The chemical problem on this LysR family transcriptional regulator, given here as what may be a single domain, is one of water. Its helices mix greasy side chains with charged ones, and a binder has to bury the former while repaying any polar group that it strips of solvent.

The target sequence was: MNIDTGVLRSLVFIKERGTFLSAATELNRTQSALSQQMALFEEQLGKSLFIRKGRNKVLNDEGMRIYKIAKLIIELTDEIKTSSAEK

The starting minibinder, built around two helices, was: HEELSEEERRLLERILEFRKRIREQFLRQLEEAIQWLFQRAVAASPEENEDAIDIFEDKVRKFRRRFQAAEEELRALAEAARRAAEKAQQQ

Predicted complex (target, then binder):
């Protein structure tokens, strides 16, 4: 199983922006593409990460656990990459 | 740095190249750790996942400290090399 940091970043944005639409806009992607990415990620994990809340999807308990991991990973990745950009 | 000697320029370039290689090595190690964690998260029960997450957070903190220390050391070395080269040019 290969987990791309791009997938983790998408998950982080969905949580922090609150909706798939807002996250997709920030990521310069369509909402449909972001939804497909998350569906593939759930399939790879064998776990559901979202639950419907009205017209929106929000993270369930498992999704929140994965989000905390993903946020830690993305912050460290960005720190390493930003350090090289300061050259 | 039109005033740096060729030898001093070569030294600075080697330090910056070495810094880039160190950074790439850290990113590769991090990617491997990510794969390791997610393989365990998929295979384990929720209780086992909790322990694995705690262990992973500790490893990330230690990894971040090691990376920051290495970057600080290389940054200081590159700065020292640049400063020495500038003084040699002005002499």
């Amino acid at each position: 199983m290969n987990i791309d940091t791009g997938v983790l970043r998408s998950l982080v944005f969905i949580k922090e922006r609150g909706t798939f639409l807002s996250a997709a806009t920030e990521l310069n992607r369509t909402q449909s593409a972001l939804s497909q990415q998350m569906a593939l990620f759930e399939e790879q994990l064998g776990k559901s990460l979202f639950i419907r809340k009205g017209r929106n999807k929000v993270l369930n308990d498992e999704g929140m656990r994965i989000y905390k991991i993903a946020k830690l990973i993305i912050e460290l990745t960005d720190e390493i990459k930003t350090s090289s950009a300061e050259k | 740095h039109e005033e740096l000697s060729e030898e001093e320029r070569r030294l600075l370039e080697r330090i910056l190249e070495f810094r880039k290689r160190i950074r790439e090595q850290f990113l590769r190690q991090l990617e491997e750790a990510i794969q390791w964690l997610f393989q365990r998260a998929v295979a384990a029960s929720p209780e086992e996942n909790e322990d694995a997450i705690d262990i992973f957070e500790d490893k990330v903190r230690k990894f971040r400290r090691r990376f920051q220390a290495a970057e600080e050391e290389l940054r200081a070395l590159a700065e020292a090399a640049r400063r020495a080269a500038e003084k040699a040019q002005q002499q």

All structures and binding changes here were computed, and none was measured at the bench.

The first trial made Q35N/A44R/R64F, in the binder's first helix, connecting loop and second helix, respectively. The starting design could not be placed reliably on the target, so the old residues had no known partners. Following these mutations, the binder was predicted to bind about as strongly as before. It still had no dependable position, and the starting design was kept.

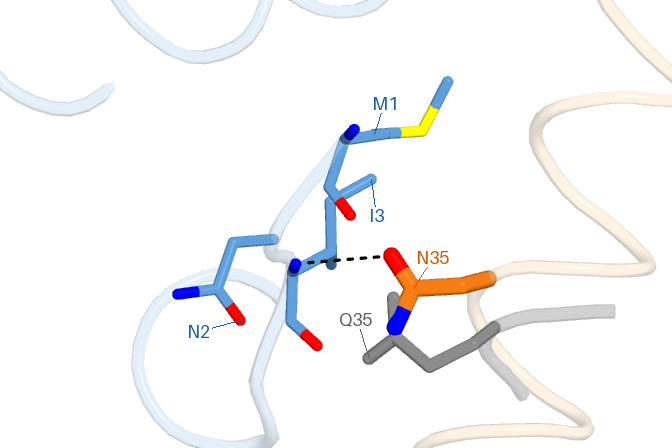
Q35N near target Met1, Asn2 and Ile3, with the old side chain in gray, the new one in orange and target residues in blue. The close-ups each come from a single predicted structure, whose polar contacts are dashed; only those that persist from model to model count as bonds in the text.

Trial 2 made L27V/F38Y, shortening one first-helix side chain and adding a hydroxyl to another, neither with assignable contacts. Predicted affinity stood below that of the best design so far. The placement remained uncertain, so contacts could not explain the decline.

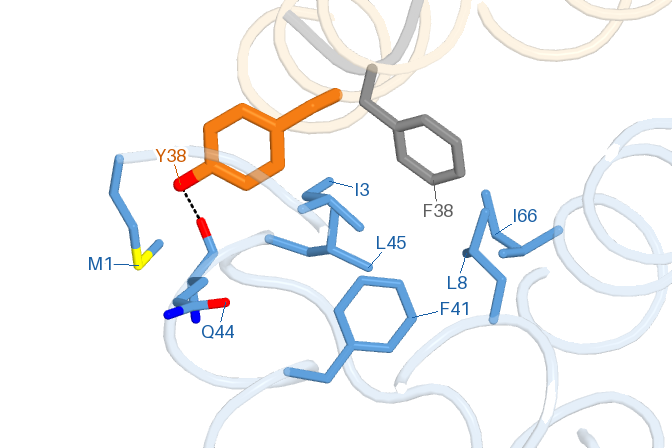
F38Y with target Ile3, Leu8, Phe41, Leu45 and Ile66.

Trial 3, R19H/R23K, replaced two arginines a turn apart on the first helix, again without known partners. Predicted binding went up, and both mutations were carried forward. The binder now settled into a defined position. Its His19 lay against target Ser84 and Ala85 and hydrogen-bonded to the Ala85 backbone, while its Lys23 rested on target Ile80 and Lys81 and bonded to the backbone of Lys81 and Ser83. Backbone carbonyls at a helix end are natural acceptors, and these smaller donors may have fitted them better than arginine did, though neither was tried alone.

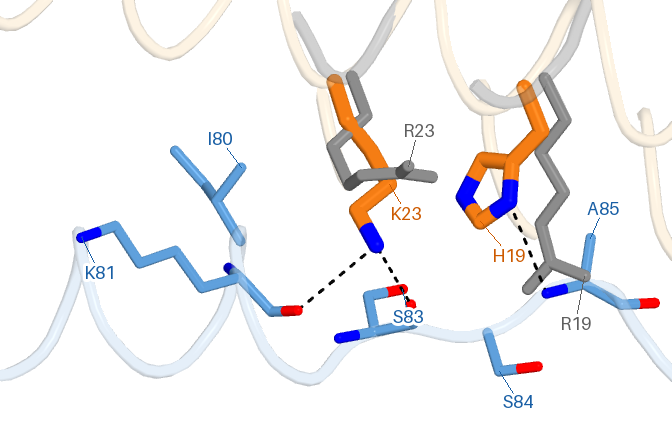
R19H/R23K with target Ile80, Lys81, Ser83, Ser84 and Ala85.

Trial 4 made F67R in the second helix, where the phenylalanine had leaned on target Ile80 and Ser83. The mutant was predicted to bind far more weakly, and its position became uncertain. The likely cause was that a flexible, charged side chain made a poor cover for the isoleucine.

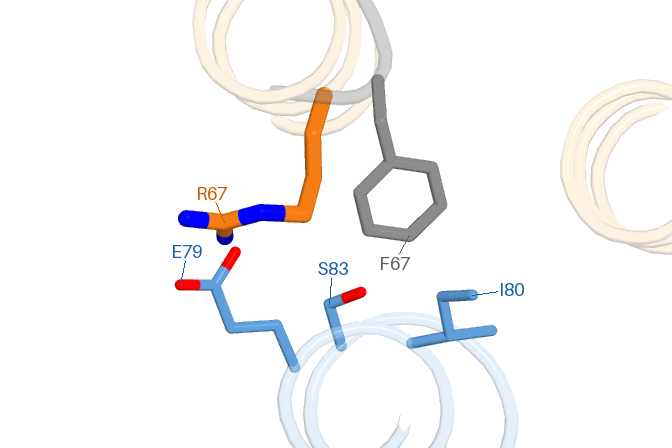
F67R with target Glu79, Ile80 and Ser83.

Trial 5 made K23R/Q35M in the first helix. Binder Lys23 had gripped the end of the target's last helix, and Gln35 had touched target Asn2 and hydrogen-bonded to the Ile3 backbone. Computed affinity fell far below that of the best design so far, and no reliable complex formed. Restoring the arginine may have undone the gain of trial 3, but methionine also could not make the glutamine's hydrogen bond.

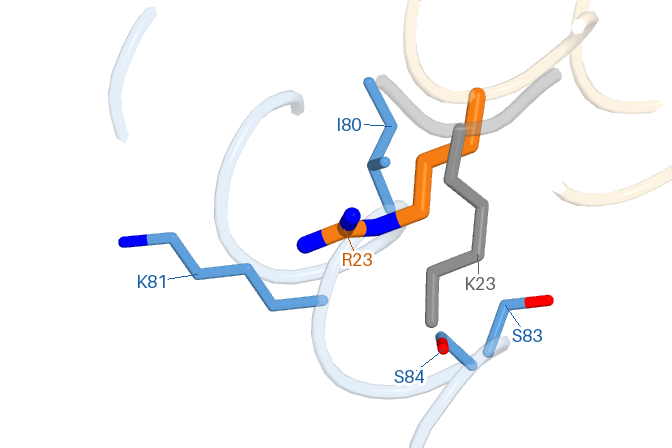
K23R with target Ile80, Lys81, Ser83 and Ser84.

Trial 6 was Q39V/F56Y. Binder Gln39, on the first helix, had only grazed target Met1, whereas Phe56, on the second, had sat on Ile69 and Ile73. Predicted binding went down, and the binder lost its defined position. A hydroxyl among isoleucines would have lacked a partner, although valine's poor fit to helices could also have contributed.

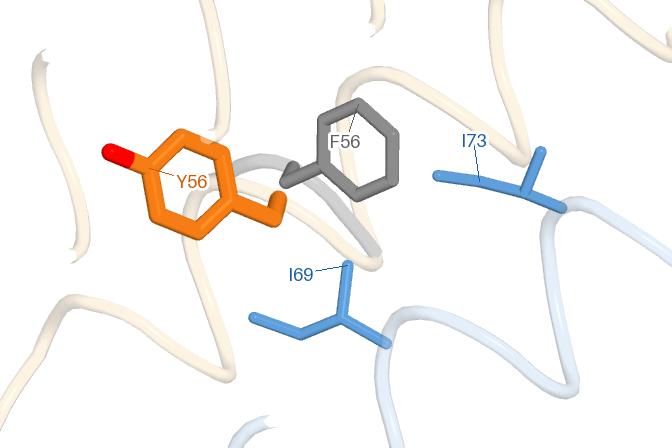
F56Y with target Ile69 and Ile73.

Trial 7 made F26L/F38L/R75K. On the first helix, Phe26 had brushed target Ile80, and Phe38 had nestled among Ile3, Leu8, Leu45 and Ile66. On the second, Arg75 had bonded to the target's Ser84 backbone. This binder was predicted to bind far more weakly and could not be placed with confidence. Underfilling the hollow around position 38 was a plausible cause, but the three mutations could not be separated.

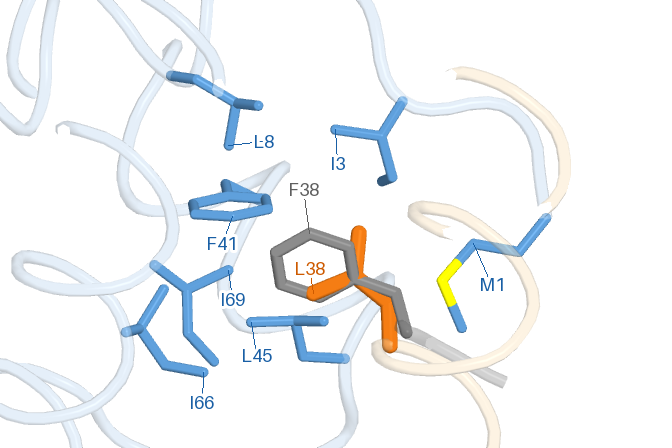
F38L with target Ile3, Leu8, Phe41, Leu45 and Ile66.

Trial 8, E71Q/E79Q, neutralized two acids on the second helix. Binder Glu71 had hydrogen-bonded to target Ser83, and the binder's own Glu79 had no lasting partner. Predicted affinity stood about level with that of the best design so far, which was retained. Gln71 kept the serine bond, suggesting that it needed no charge. Elsewhere, binder Leu16 left target Ala85, and binder Glu50 lost its salt bridge to Arg65.

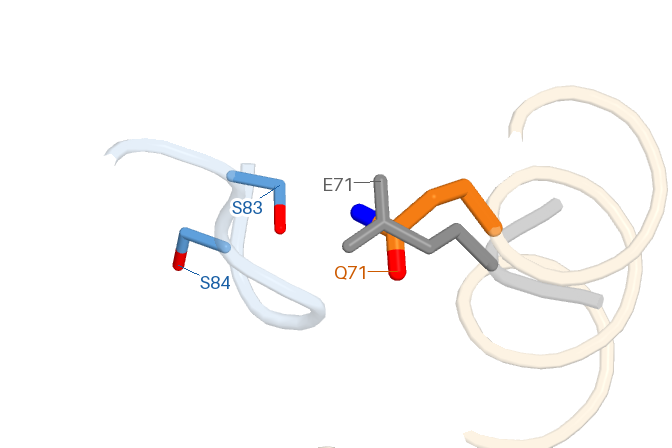
E71Q with target Ser83 and Ser84.

Trial 9 shortened two second-helix residues with E50S/Q68N. Glu50 had paired with target Arg65, and Gln68 had hydrogen-bonded to target Glu79. Modelled binding went down. Ser50 hardly reached the arginine, and Asn68 made no persistent contact. Both were probably too short, and since the salt bridge had lapsed harmlessly in trial 8, position 68 may have mattered more.

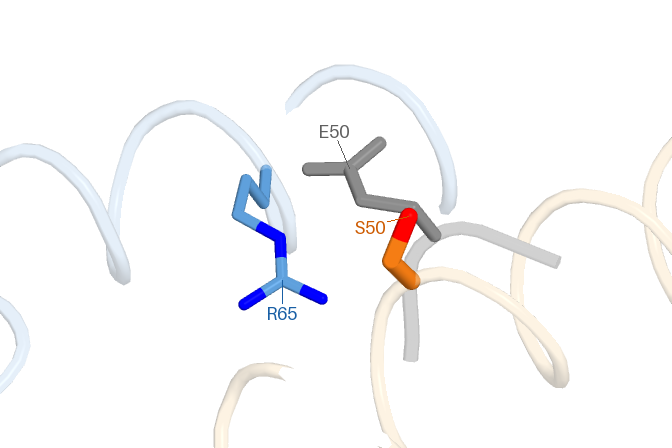
E50S with target Arg65.

Trial 10 paired F26L/R82Q, one on each helix. Phe26 had made only glancing contact with target Ile80, and Arg82 had no regular partner. The prediction was for much weaker binding, with no trustworthy placement. Such sparse contacts did not explain the loss. F26L had also been in trial 7, so the ring may have supported the binder's own fold, but it was never changed alone.

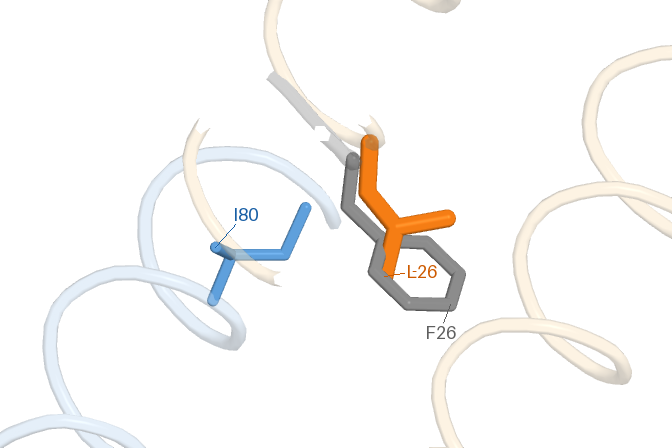
F26L with target Ile80.

Trial 11 made K62R/F67W/R75V along the second helix. Lys62 had no consistent target contact, Phe67 had covered target Ile80 and Ser83, and Arg75 had bonded to the Ser84 backbone. Computed affinity was about level with that of the best design so far, and the mutations were set aside. Trp67 kept the ring's partners and added target Glu79, Arg62 stayed unengaged, and Val75 merely skimmed Ser84. The larger ring may have offset the lost hydrogen bond, or neither mattered much.

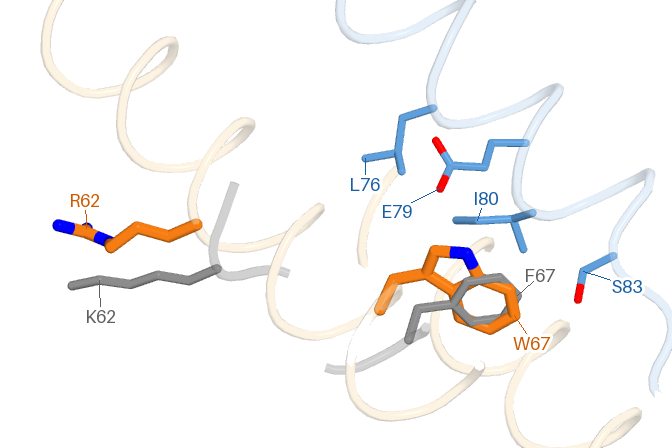
K62R/F67W with target Leu76, Glu79, Ile80 and Ser83.

Trial 12 made I34V/F67W/Q68R. Ile34, on the first helix, had touched target Leu8 and Ile73, Phe67 had lain on Ile80 and Ser83, and Gln68 had bonded to Glu79. Predicted binding rose, and all three mutations were kept. Val34 held only Ile73, Trp67 covered the same residues as before, and Arg68 formed a salt bridge with target Glu79, which binder Arg64 gave up. Since tryptophan had brought no net gain in trial 11, a better-placed charge pair was an attractive explanation, though not an isolated one.

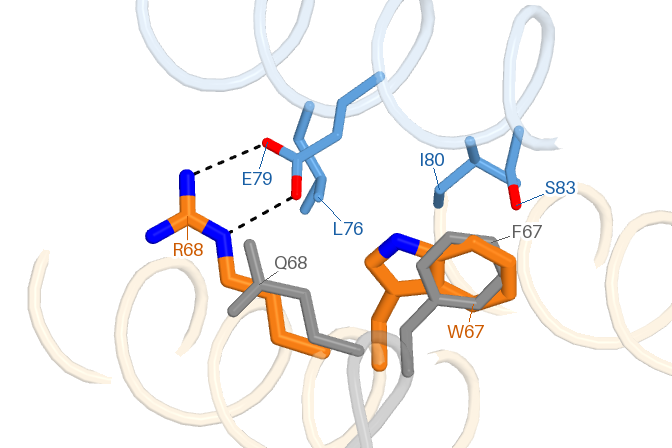
F67W/Q68R with target Leu76, Glu79, Ile80 and Ser83.

Trial 13, L16Y/E50D, altered opposite ends of the interface. Leu16, on the first helix, had rested on target Ala85 and Glu86, while Glu50 by now scarcely touched Arg65. The resulting binder was predicted to bind more strongly and became the best design so far. Tyr16 kept the leucine's partners, and Asp50 made a salt bridge with the arginine. Unlike the earlier serine, aspartate shortened the side chain while keeping its charge, perhaps steadying the pair. The broader tyrosine may also have helped.

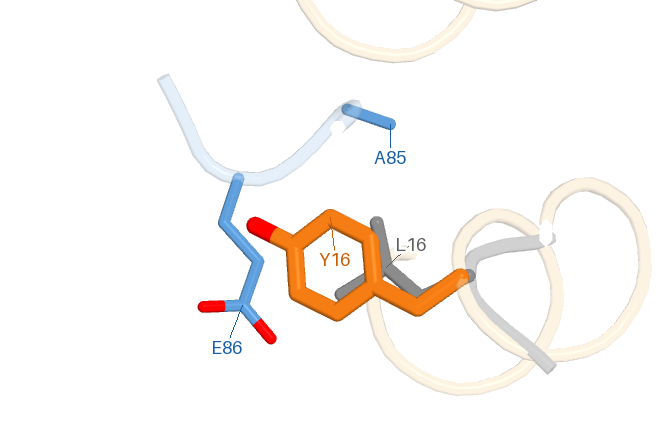
L16Y with target Ala85 and Glu86.

Trial 14 made N49L near the start of the second helix, where the asparagine had lightly touched target Lys47 and Arg65. Predicted affinity stood above that of the best design so far, and the mutation was adopted. Leu49 packed against target Arg65 and Ile66, probably burying the isoleucine and the arginine's hydrocarbon stem. The neighboring binder loop also gained backbone hydrogen bonds, from Ala43 to target Leu45 and from Ala44 to Lys47, although some packing elsewhere was lost.

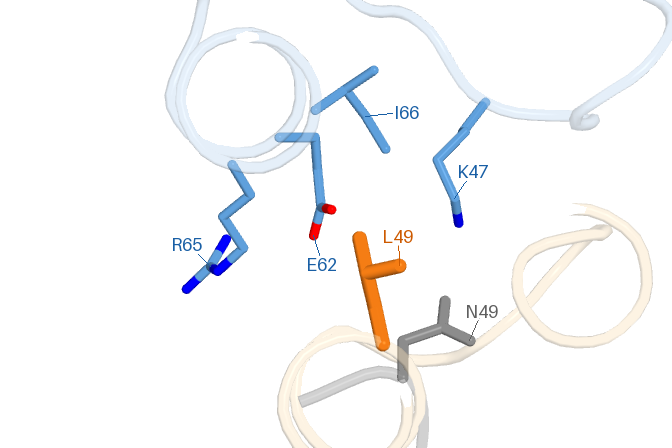
N49L with target Lys47, Glu62, Arg65 and Ile66.

Trial 15 was L27A/I53D. Leu27, on the first helix, had lain across target Thr77, Ile80 and Lys81, and Ile53, on the second, against Arg65. Computed binding dropped sharply, and the binder no longer had a reliable position. Alanine probably left a gap, and aspartate may have been costly to bury even beside an arginine. Either could have been responsible.

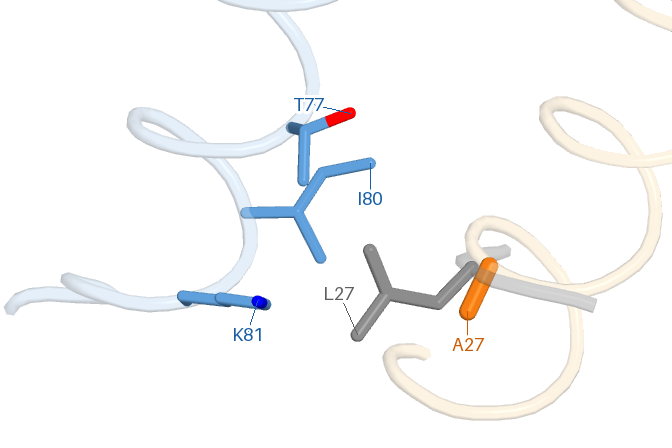
L27A with target Thr77, Ile80 and Lys81.

Trial 16 removed two positive charges from the second helix with R64Q/R68M. Arg64 had leaned on target Leu76, and Arg68 had paired with Glu79. The mutant was predicted to bind far more weakly. It shifted on the target, bringing Gln64 onto Ile80 and Met68 onto Lys87. Binder Glu31 picked up target Thr5, but Tyr16 lost its packing and His19 lost a hydrogen bond to Ser83. The arginines had probably helped hold the helices in register.

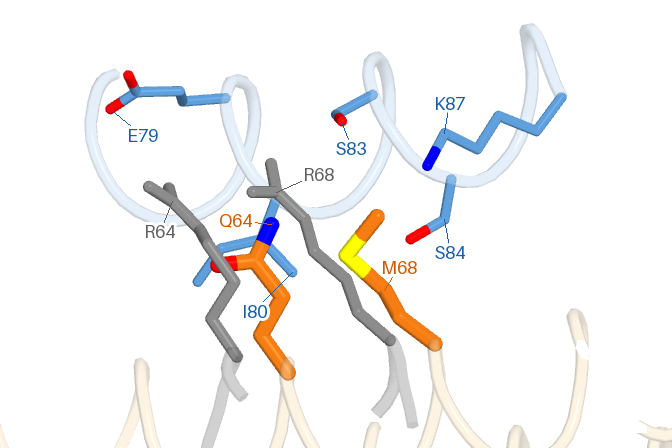
R64Q/R68M with target Glu79, Ile80, Ser83, Ser84 and Lys87, the old binder laid onto the new pose.

Trial 17 made H1S/A41I/V42A. His1, at the binder's tip, had no lasting partner. Ala41, ending the first helix, had grazed target Leu45 and Lys47, and Val42, in the loop, had touched Met1. Predicted affinity stayed about level with that of the best design so far, which was kept. Ser1 remained free, Ile41 packed on target Lys47 and Ile66 and made a backbone hydrogen bond to Lys47, and Ala42 met Leu45. However, binder Leu49 lost Ile66 and Ala43 lost its backbone bond, so the gains and losses apparently cancelled.

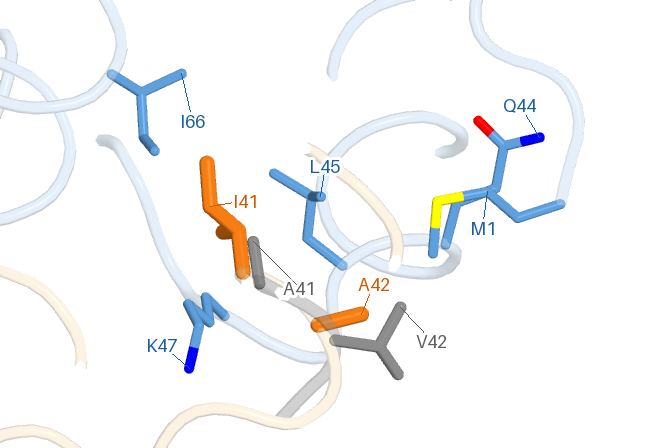
A41I/V42A with target Met1, Gln44, Leu45, Lys47 and Ile66.

The best design overall came from trial 14 and carried L16Y/H19-and-K23 changes together with the later gains, in full L16Y/R19H/R23K/I34V/N49L/E50D/F67W/Q68R. It had a confidently modelled interface and was predicted to bind far better than the start.

Its sequence was: HEELSEEERRLLERIYEFHKRIKEQFLRQLEEAVQWLFQRAVAASPEELDDAIDIFEDKVRKFRRRWRAAEEELRALAEAARRAAEKAQQQ

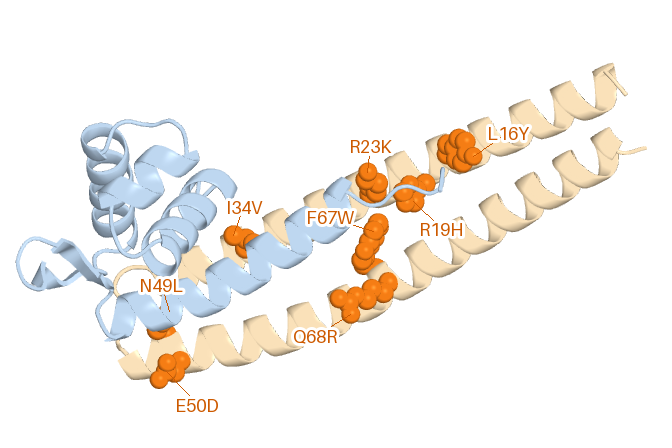
The final complex, with the target in pale blue, the binder in pale orange and side chains that differ from the start as orange spheres.

The predictions favored a hydrophobic core held in place by polar contacts at its edges. In that core, binder Phe38 filled the hollow of target Ile3, Leu8, Phe41, Leu45 and Ile66, and Phe56 covered Ile69 and Ile73. Leu27 and an aromatic ring at 67 flanked target Ile80, while leucine at 49 suited Arg65 and Ile66. At the edges, the favored designs offered histidine at 19 and lysine at 23 to the end of the target's last helix, tyrosine at 16 to its tail, aspartate at 50 to Arg65, and arginine at 68 to Glu79.

The predictions argued most directly against replacing the ring at 67 with arginine. With less certainty, because the mutations came in groups, they disfavored shrinking binder Phe26, Leu27 or Phe38, adding hydroxyls at 38 or 56, putting an acid at 53, restoring arginine at 23, and removing both arginines at 64 and 68.